# Edits to a minibinder against a Chloroflexota DUF2442 protein

The target is a DUF2442 domain-containing protein from Chloroflexota, possibly one domain of a larger protein. Its site combines a strand edge, an acidic loop and helices bearing hydrophobic and charged side chains. All structures and binding outcomes here are computed, not measured.

Target sequence: MNTATELELINLKLAQAEITNAGITEDELTVHLADGRTISVPILWFPRLAYATPAERENFEIERRGIHWPDLDEDVSIRTLLLGRGLGESRESLEQWLQRRQQVKLATAPRRPNNGDDRREQRVVTR

Starting 64-residue binder: MRYLSDFTPAERAEYEEIKAVLRRLAERYNATHPDEPARYVILEQLDKVLEWLEDFFARRRAAQ

Structure prediction before any mutation:
């Protein structure tokens, strides 16, 4: 019945939570909070992290209430971790991110000299 | 708090399979030049595994 009061208490707890350390493995994203709690969530809650190279995944910045991956344009908030709702990013959003990532790679590729003959080697590979 | 420990053995196995397929596809995508025709096949497969992932987590939510 008193849902507004419970939401206020949850928000106050979230406002006081601070991330002090984080680590990521093949399986989980783990964060440590200043109040002594540790939270580990499945890495597939954040498919961008599973898609990323190890170097991109390891390059994160810890903020008081979140973690930011600049190479992936990904932000994970402590609220998301505490509420535990699972996968939040839509398939469409993830696919748009993949397209933007692809466009950046194309834009940074060197232009070839005007010889025109660049055979693509065997590219159709396995499944 | 550790959310993977809440998975049943069947859920954990399905999750690990999705993760393995996604990782393999991501590796192939990253290794394929953007202009290559194989990219379309890999993107179609990525779309299917992402649909599977959405369904997996939706089923978990419905069971709670």
């Amino acid at each position: 019945m008193n849902t507004a009061t419970e939401l206020e208490l949850i928000n106050l707890k979230l406002a006081q939570a601070e991330i002090t350390n984080a680590g990521i493995t093949e399986d989980e994203l783990t964060v440590h909070l200043a109040d002594g709690r540790t939270i580990s969530v499945p890495i597939l809650w954040f498919p961008r992290l599973a898609y990323a190279t190890p170097a991109e995944r390891e390059n994160f910045e810890i903020e008081r209430r979140g973690i930011h991956w600049p190479d992936l344009d990904e932000d994970v908030s402590i609220r998301t971790l505490l509420l535990g709702r699972g996968l939040g990013e839509s398939r469409e959003s993830l696919e748009q991110w993949l397209q933007r990532r692809q466009q950046v790679k194309l834009a940074t590729a060197p232009r070839r000299p005007n010889n025109g003959d660049d055979r693509r080697e065997q590219r159709v590979v396995t499944r | 708090m550790r959310y993977l420990s809440d998975f049943t053995p069947a859920e954990r196995a399905e999750y690990e399979e999705i993760k393995a397929v996604l990782r393999r596809l991501a590796e192939r995508y990253n290794a394929t030049h953007p202009d290559e025709p194989a990219r379309y096949v890999i993107l179609e497969q990525l779309d299917k595994v992402l649909e599977w992932l959405e369904d997996f987590f939706a089923r978990r939510r419905a069971a709670q």

The binder's N-terminal loop pairs with the target strand at S40, while its two helices lie across target L44, Y51 and R91–Q102. Each mutant is made from and compared with the template, the best design so far.

## R23A

Consider R23A: relative to the template, predicted affinity is lowered. R23, in binder helix 1, forms a salt bridge and a backbone hydrogen bond with target E26. Alanine can supply neither through its side chain, a plausible cause, although the mutant cannot be placed reliably.

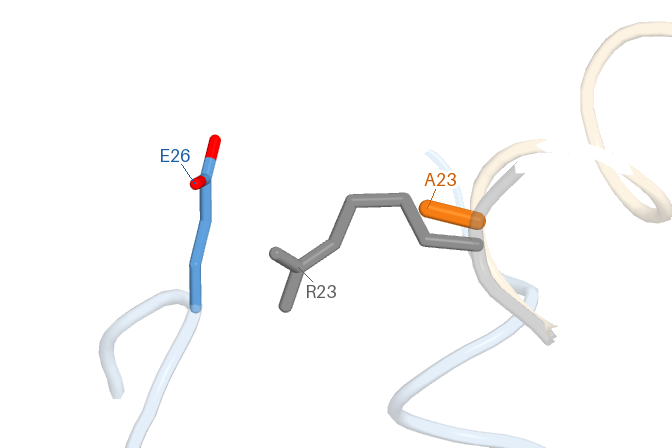
R23A beside target E26, with the old side chain gray, the new one orange and target residues blue, as in all close-ups. Throughout, dashed lines are the polar contacts of just the one model drawn; a bond that most other predictions lack is treated as absent in the text.

## M1D

Our model suggests that M1D hinders recognition of the target. Binder M1 pairs its backbone with target T38 and S40 and rests against I39. The mutant's pose is uncertain, but a charged aspartate may suit this hydrophobic contact poorly.

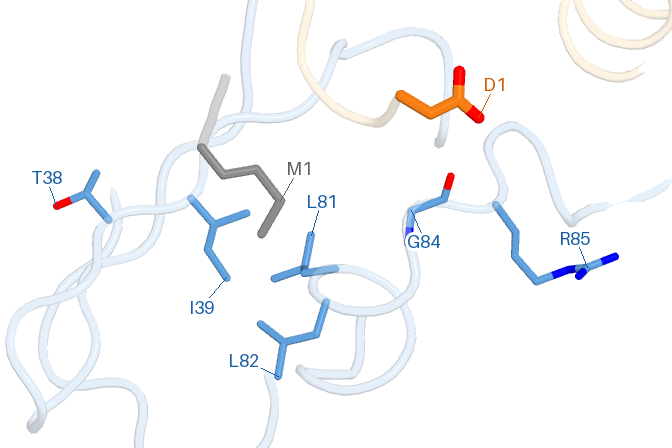
M1D laid onto the earlier pose, near target T38, I39 and L81.

## Y29R/P34G

For binding, Y29R/P34G is predicted to be strongly detrimental. Y29, in binder helix 1, contacts target Y51 and hydrogen-bonds to Q102; loop residue P34 meets target Q102 and L106. No dependable pose emerges, and losing either the aromatic ring or the rigid proline could be responsible.

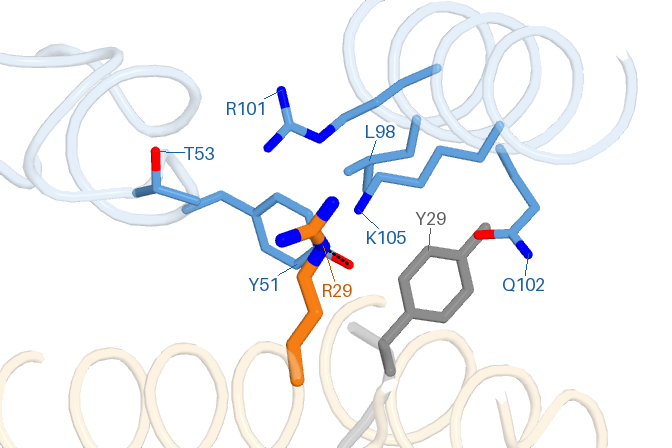
Y29R near target Y51, L98 and Q102.

## L53F

Predicted affinity after L53F stands far below that of the template. L53, in binder helix 2, sits against target L44 and L87. A phenyl ring may be too bulky here, though the mutant's placement is too uncertain to confirm this.

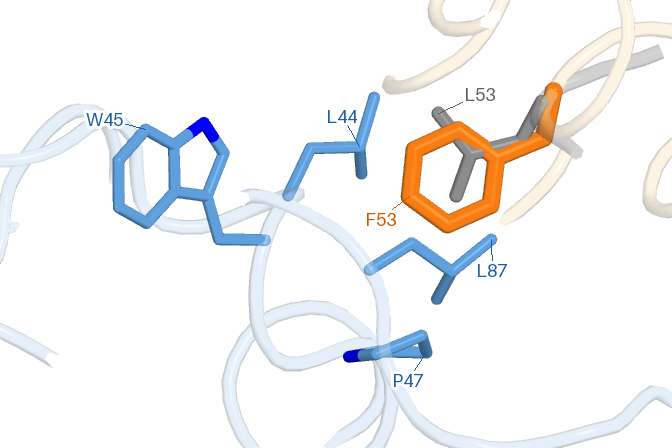
L53F near target L44, W45 and L87.

## A26L

With A26L, predicted affinity is greatly raised. In binder helix 1, alanine touches only target Y51; leucine also reaches L98, and a backbone hydrogen bond to Y51 appears. The pose shifts, bringing binder L43 onto target E95 and breaking the link between binder R23 and target E26. Leucine may help by favoring this new arrangement. The mutant becomes the template.

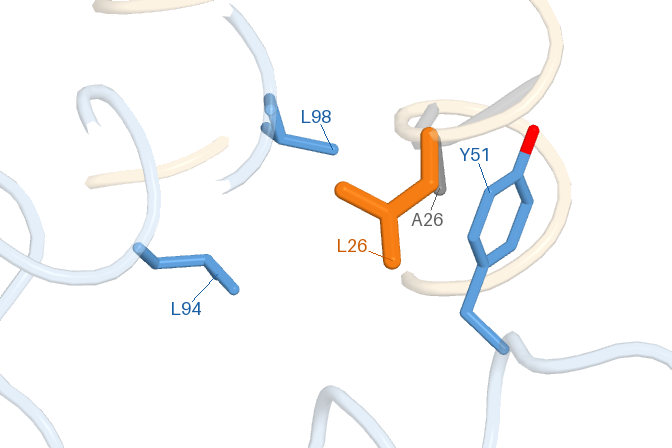
A26L near target Y51, L94 and L98, with the old binder laid onto the new pose.

## N30E

The model suggests that N30E enhances recognition. Asparagine, in binder helix 1, offers only a backbone hydrogen bond to target Q102. Glutamate retains it, hydrogen-bonds to Y51, lies against L98 and forms salt bridges with R101 and K105. Its length and charge appear to complement this basic patch, and the edit is carried forward.

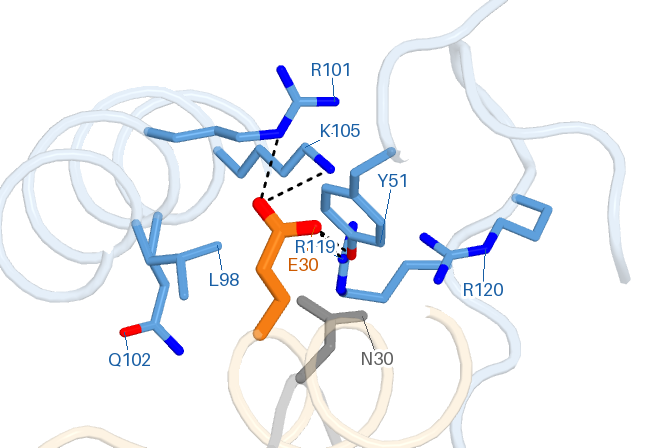
N30E among target Y51, L98, R101, Q102 and K105.

## R2G/L53T

For binding, R2G/L53T is predicted to be beneficial. Binder position 2 only grazes the target strand before and after, and threonine keeps leucine's contact with target L44. Elsewhere, binder Y3 gains a backbone hydrogen bond to target E28, and binder R12 and Y15 engage target D27. Smaller side chains may let the binder settle differently, but neither edit can be credited alone. Both enter the template.

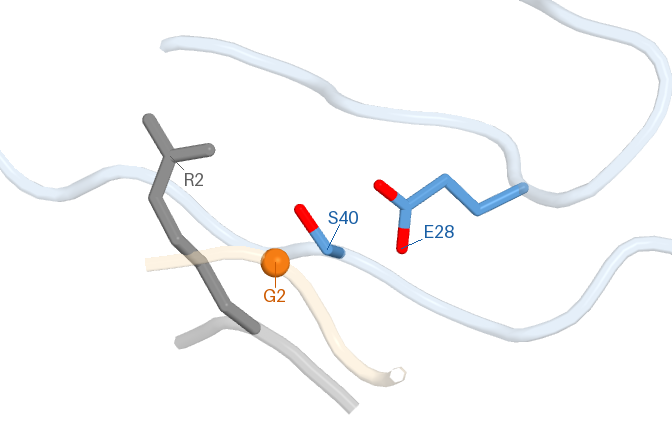
R2G near target E28 and S40, with the old binder laid onto the new pose.

## Y15Q/L50N

Computed affinity after Y15Q/L50N falls far below the template's. Y15, in binder helix 1, covers target P42 and L44 and hydrogen-bonds to the D27 and I43 backbones; glutamine retains only the L44 contact. In binder helix 2, L50 lies against target R91 and L94, whereas asparagine merely skims E89–R91. Both edits remove nonpolar surface, so either could contribute.

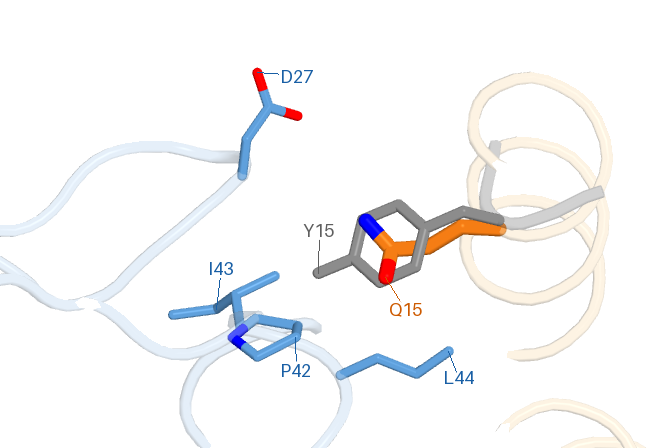
Y15Q near target D27, P42, I43 and L44.

## F57Y

With F57Y, predicted affinity is lowered. F57, in binder helix 2, meets target P42, L44 and W45. Tyrosine adds a hydrogen bond to the W45 backbone and touches R85, but leaves L44. The polar gain apparently does not repay the lost hydrophobic contact.

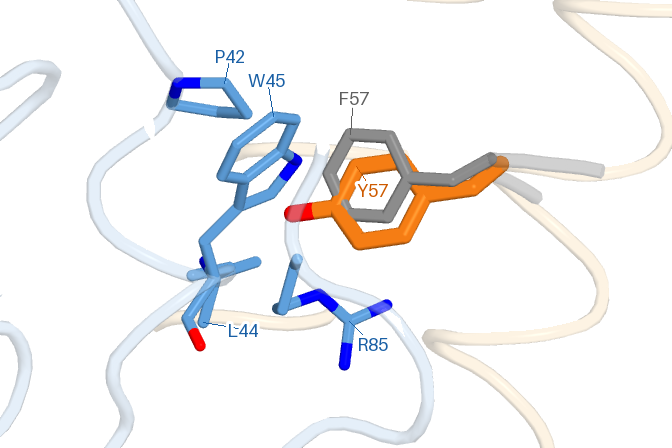
F57Y among target P42, L44, W45 and R85.

## R23Y/E27Q

Our model suggests that R23Y/E27Q leaves recognition essentially unaffected. Binder R23 now hydrogen-bonds to the target A50 and Y51 backbones, but lies near the like-charged R57. Tyrosine sheds both the bonds and the repulsion, which may offset each other, and still contacts Y51. Glutamine at binder position 27 touches target Y51 more lightly than glutamate. Neither edit is retained.

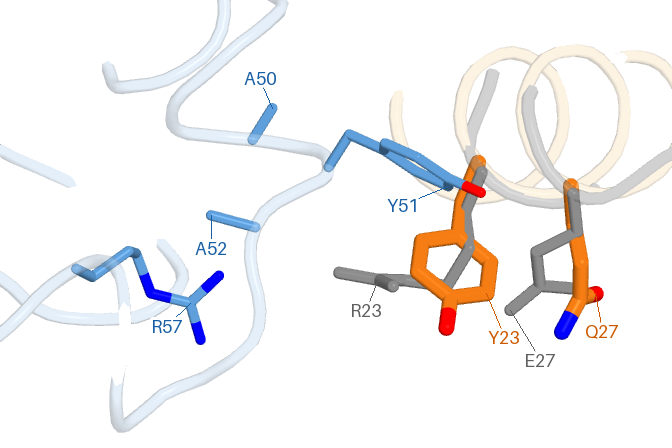
R23Y/E27Q near target A50, Y51, A52 and R57.

## Y15I/T32L

For binding, Y15I/T32L is predicted to be detrimental. Isoleucine loses the tyrosine's hydrogen bonds and its contact with target P42, and scarcely reaches L44. Binder loop position 32 keeps its backbone hydrogen bond to target Q102. Y15I is therefore the likelier cause, although it is not tested alone.

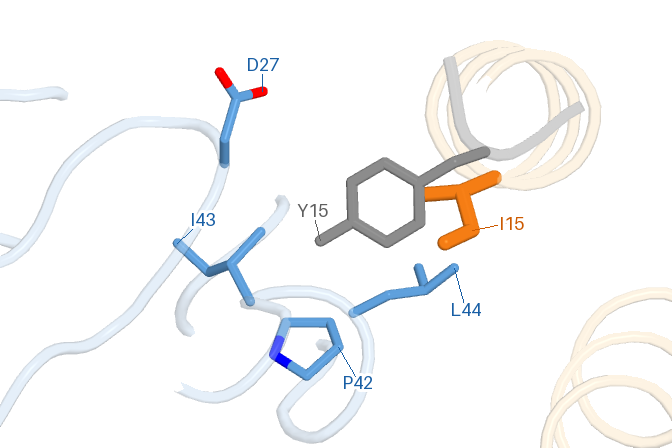
Y15I near target D27, P42, I43 and L44.

## L26A

Predicted affinity after L26A stands about level with the template's, which keeps leucine. Alanine loses the backbone hydrogen bond to target Y51 but contacts both Y51 and L98. Given the earlier gain from A26L, the subsequent edits may now support the pose without leucine.

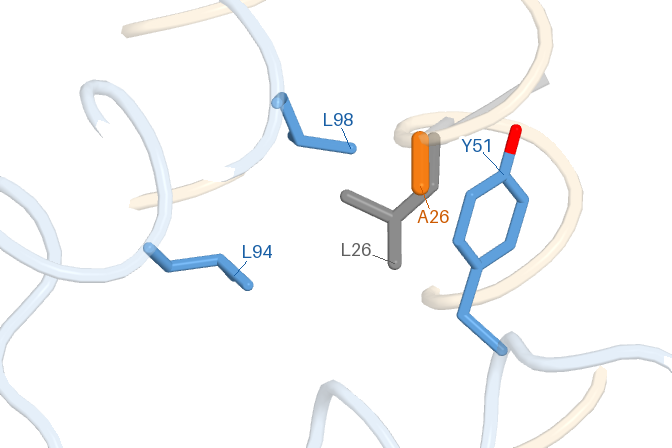
L26A near target Y51, L94 and L98.

## R12I

With R12I, predicted affinity is neither clearly raised nor lowered. R12, in binder helix 1, forms a salt bridge with target D27, while isoleucine makes no persistent contact. The bridge seems dispensable, perhaps because binder K19 also pairs with D27 in the template. R12 stays.

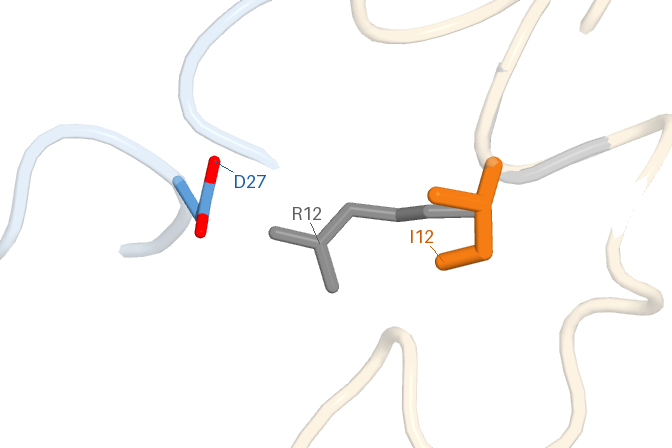
R12I beside target D27.

## L26Y

The model suggests that L26Y severely hinders recognition. Tyrosine keeps leucine's contacts with target Y51 and L98, but binder L22, E27 and Y29 lose theirs with target P47, Y51 and E95, respectively. Since alanine and leucine both fit, the larger ring may push binder helix 1 out of place.

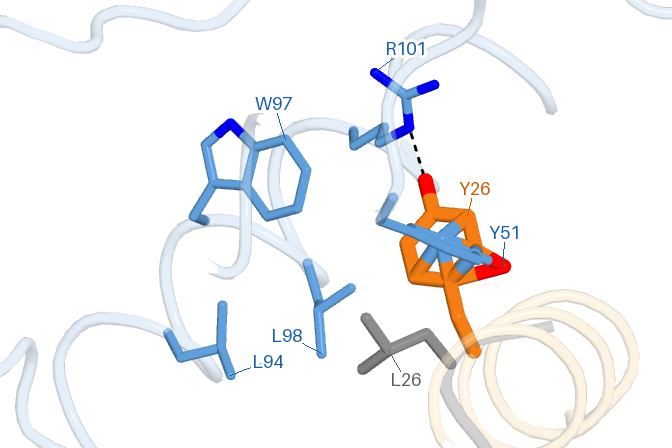
L26Y among target Y51, L94, W97 and L98.

## L43W

For binding, L43W is predicted to be neutral and is not kept. L43, in binder helix 2, contacts target R91 and E95. Tryptophan also reaches L94, but binder L46 loses its hold on target R91 and L94, suggesting that the ring merely redistributes contact.

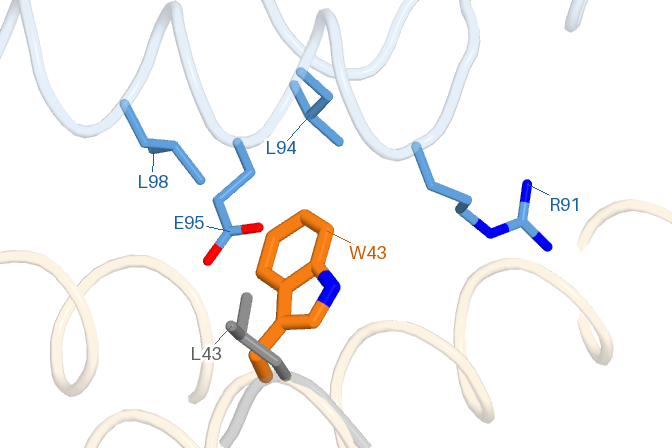
L43W near target R91, L94, E95 and L98.

## E27R/L46I

Computed affinity after E27R/L46I roughly matches the template's. Arginine at binder position 27 only brushes target Y51, and isoleucine in helix 2 keeps target R91 but loses L94. Binder L26 picks up target L94, and binder R23 regains its salt bridge with target E26, possibly compensating. The template is unchanged.

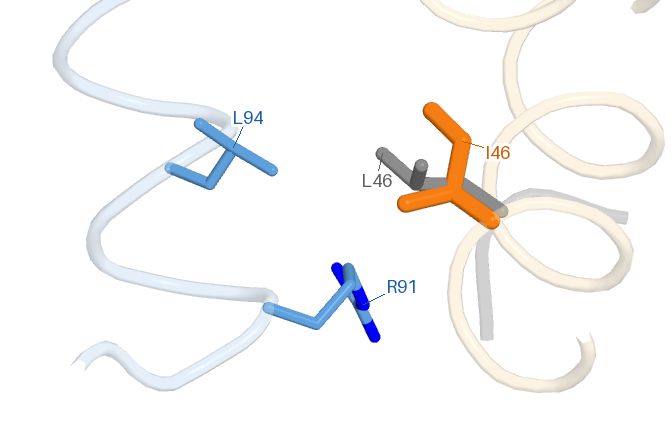
L46I near target R91 and L94.

## L26A/T53I

With L26A/T53I, predicted affinity is essentially unchanged. Alanine again contacts target Y51 and L98, and isoleucine, like threonine, rests on target L44. As L26A alone is also neutral, binder position 53 appears not to need the hydroxyl. Neither edit is kept.

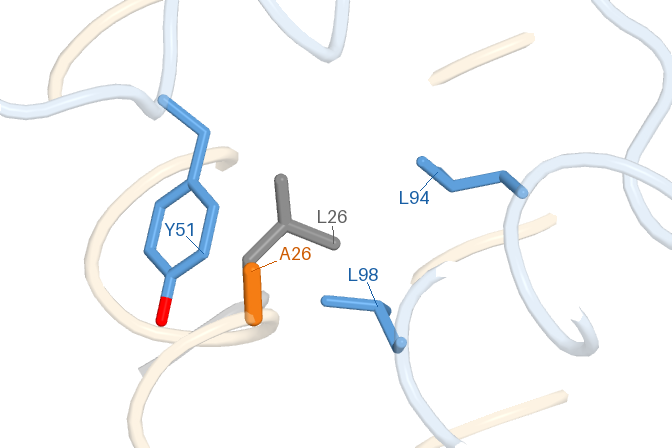
L26A near target Y51, L94 and L98.

## K19H

Our model suggests that K19H has little effect on recognition. K19, in binder helix 1, pairs with target D27, hydrogen-bonds to the E26 backbone and touches L44. Histidine keeps L44 and instead hydrogen-bonds to the target A50 backbone, apparently an even exchange. Lysine remains.

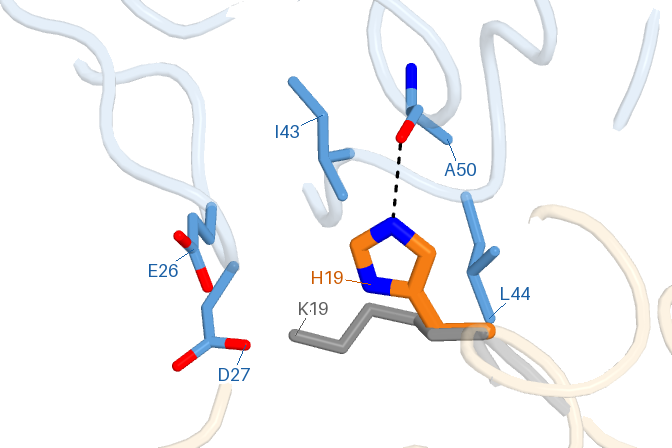
K19H among target E26, D27, L44 and A50.

## E30D/F57N

For binding, E30D/F57N is predicted to be detrimental. The shorter aspartate keeps its links to target Y51 and Q102 but loses L98 and the salt bridges with R101 and K105. Asparagine hardly touches target L44 and W45, which phenylalanine covers. Either loss could explain the decline.

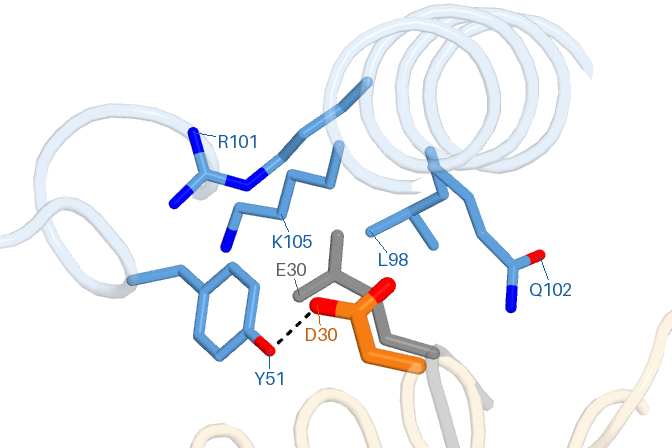
E30D near target Y51, R101, Q102 and K105.

## The best design

The best design combines R2G/A26L/N30E/L53T. Its interface is modelled with confidence, and its predicted binding is far better than that of the starting binder.

Final sequence: MGYLSDFTPAERAEYEEIKAVLRRLLERYEATHPDEPARYVILEQLDKVLEWTEDFFARRRAAQ

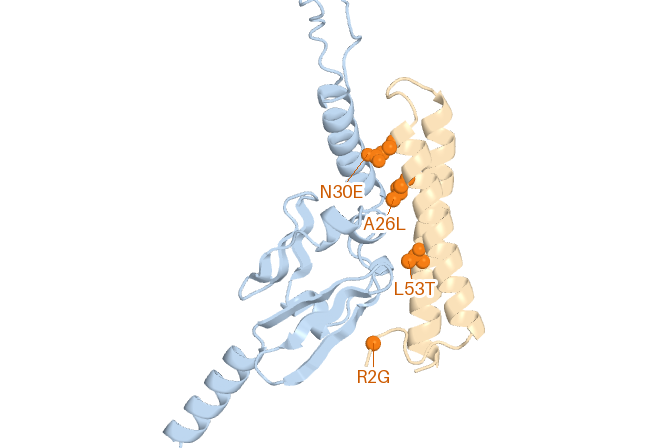
The final complex, with the target pale blue, the binder pale orange and side chains that differ from the start as orange spheres.

## What the target wants

Around target P42, L44 and W45, the predictions favor aromatic cover from binder Y15, which also hydrogen-bonds to the target backbone, and from F57, where an added hydroxyl is unfavorable. Neighboring binder position 53 accepts threonine or isoleucine, while phenylalanine fares badly in the starting design.

At target Y51 and L98, they favor an aliphatic residue at binder position 26: leucine helps initially, alanine suffices later, and tyrosine should be avoided. Binder position 30 is best served by glutamate, which has the charge and reach for target R101 and K105.

Evidence from paired edits more tentatively supports keeping binder Y29, P34 and L50 along the target's R91–L106 stretch. Binder positions 12, 19, 23, 27, 43 and 46 tolerate the replacements tried in the final template, although R23A, like M1D, is unfavorable in the starting pose. Overall, the predictions favor close-fitting hydrophobic side chains and a well-placed acid over extra bulk or polar substitutions on the hydrophobic face.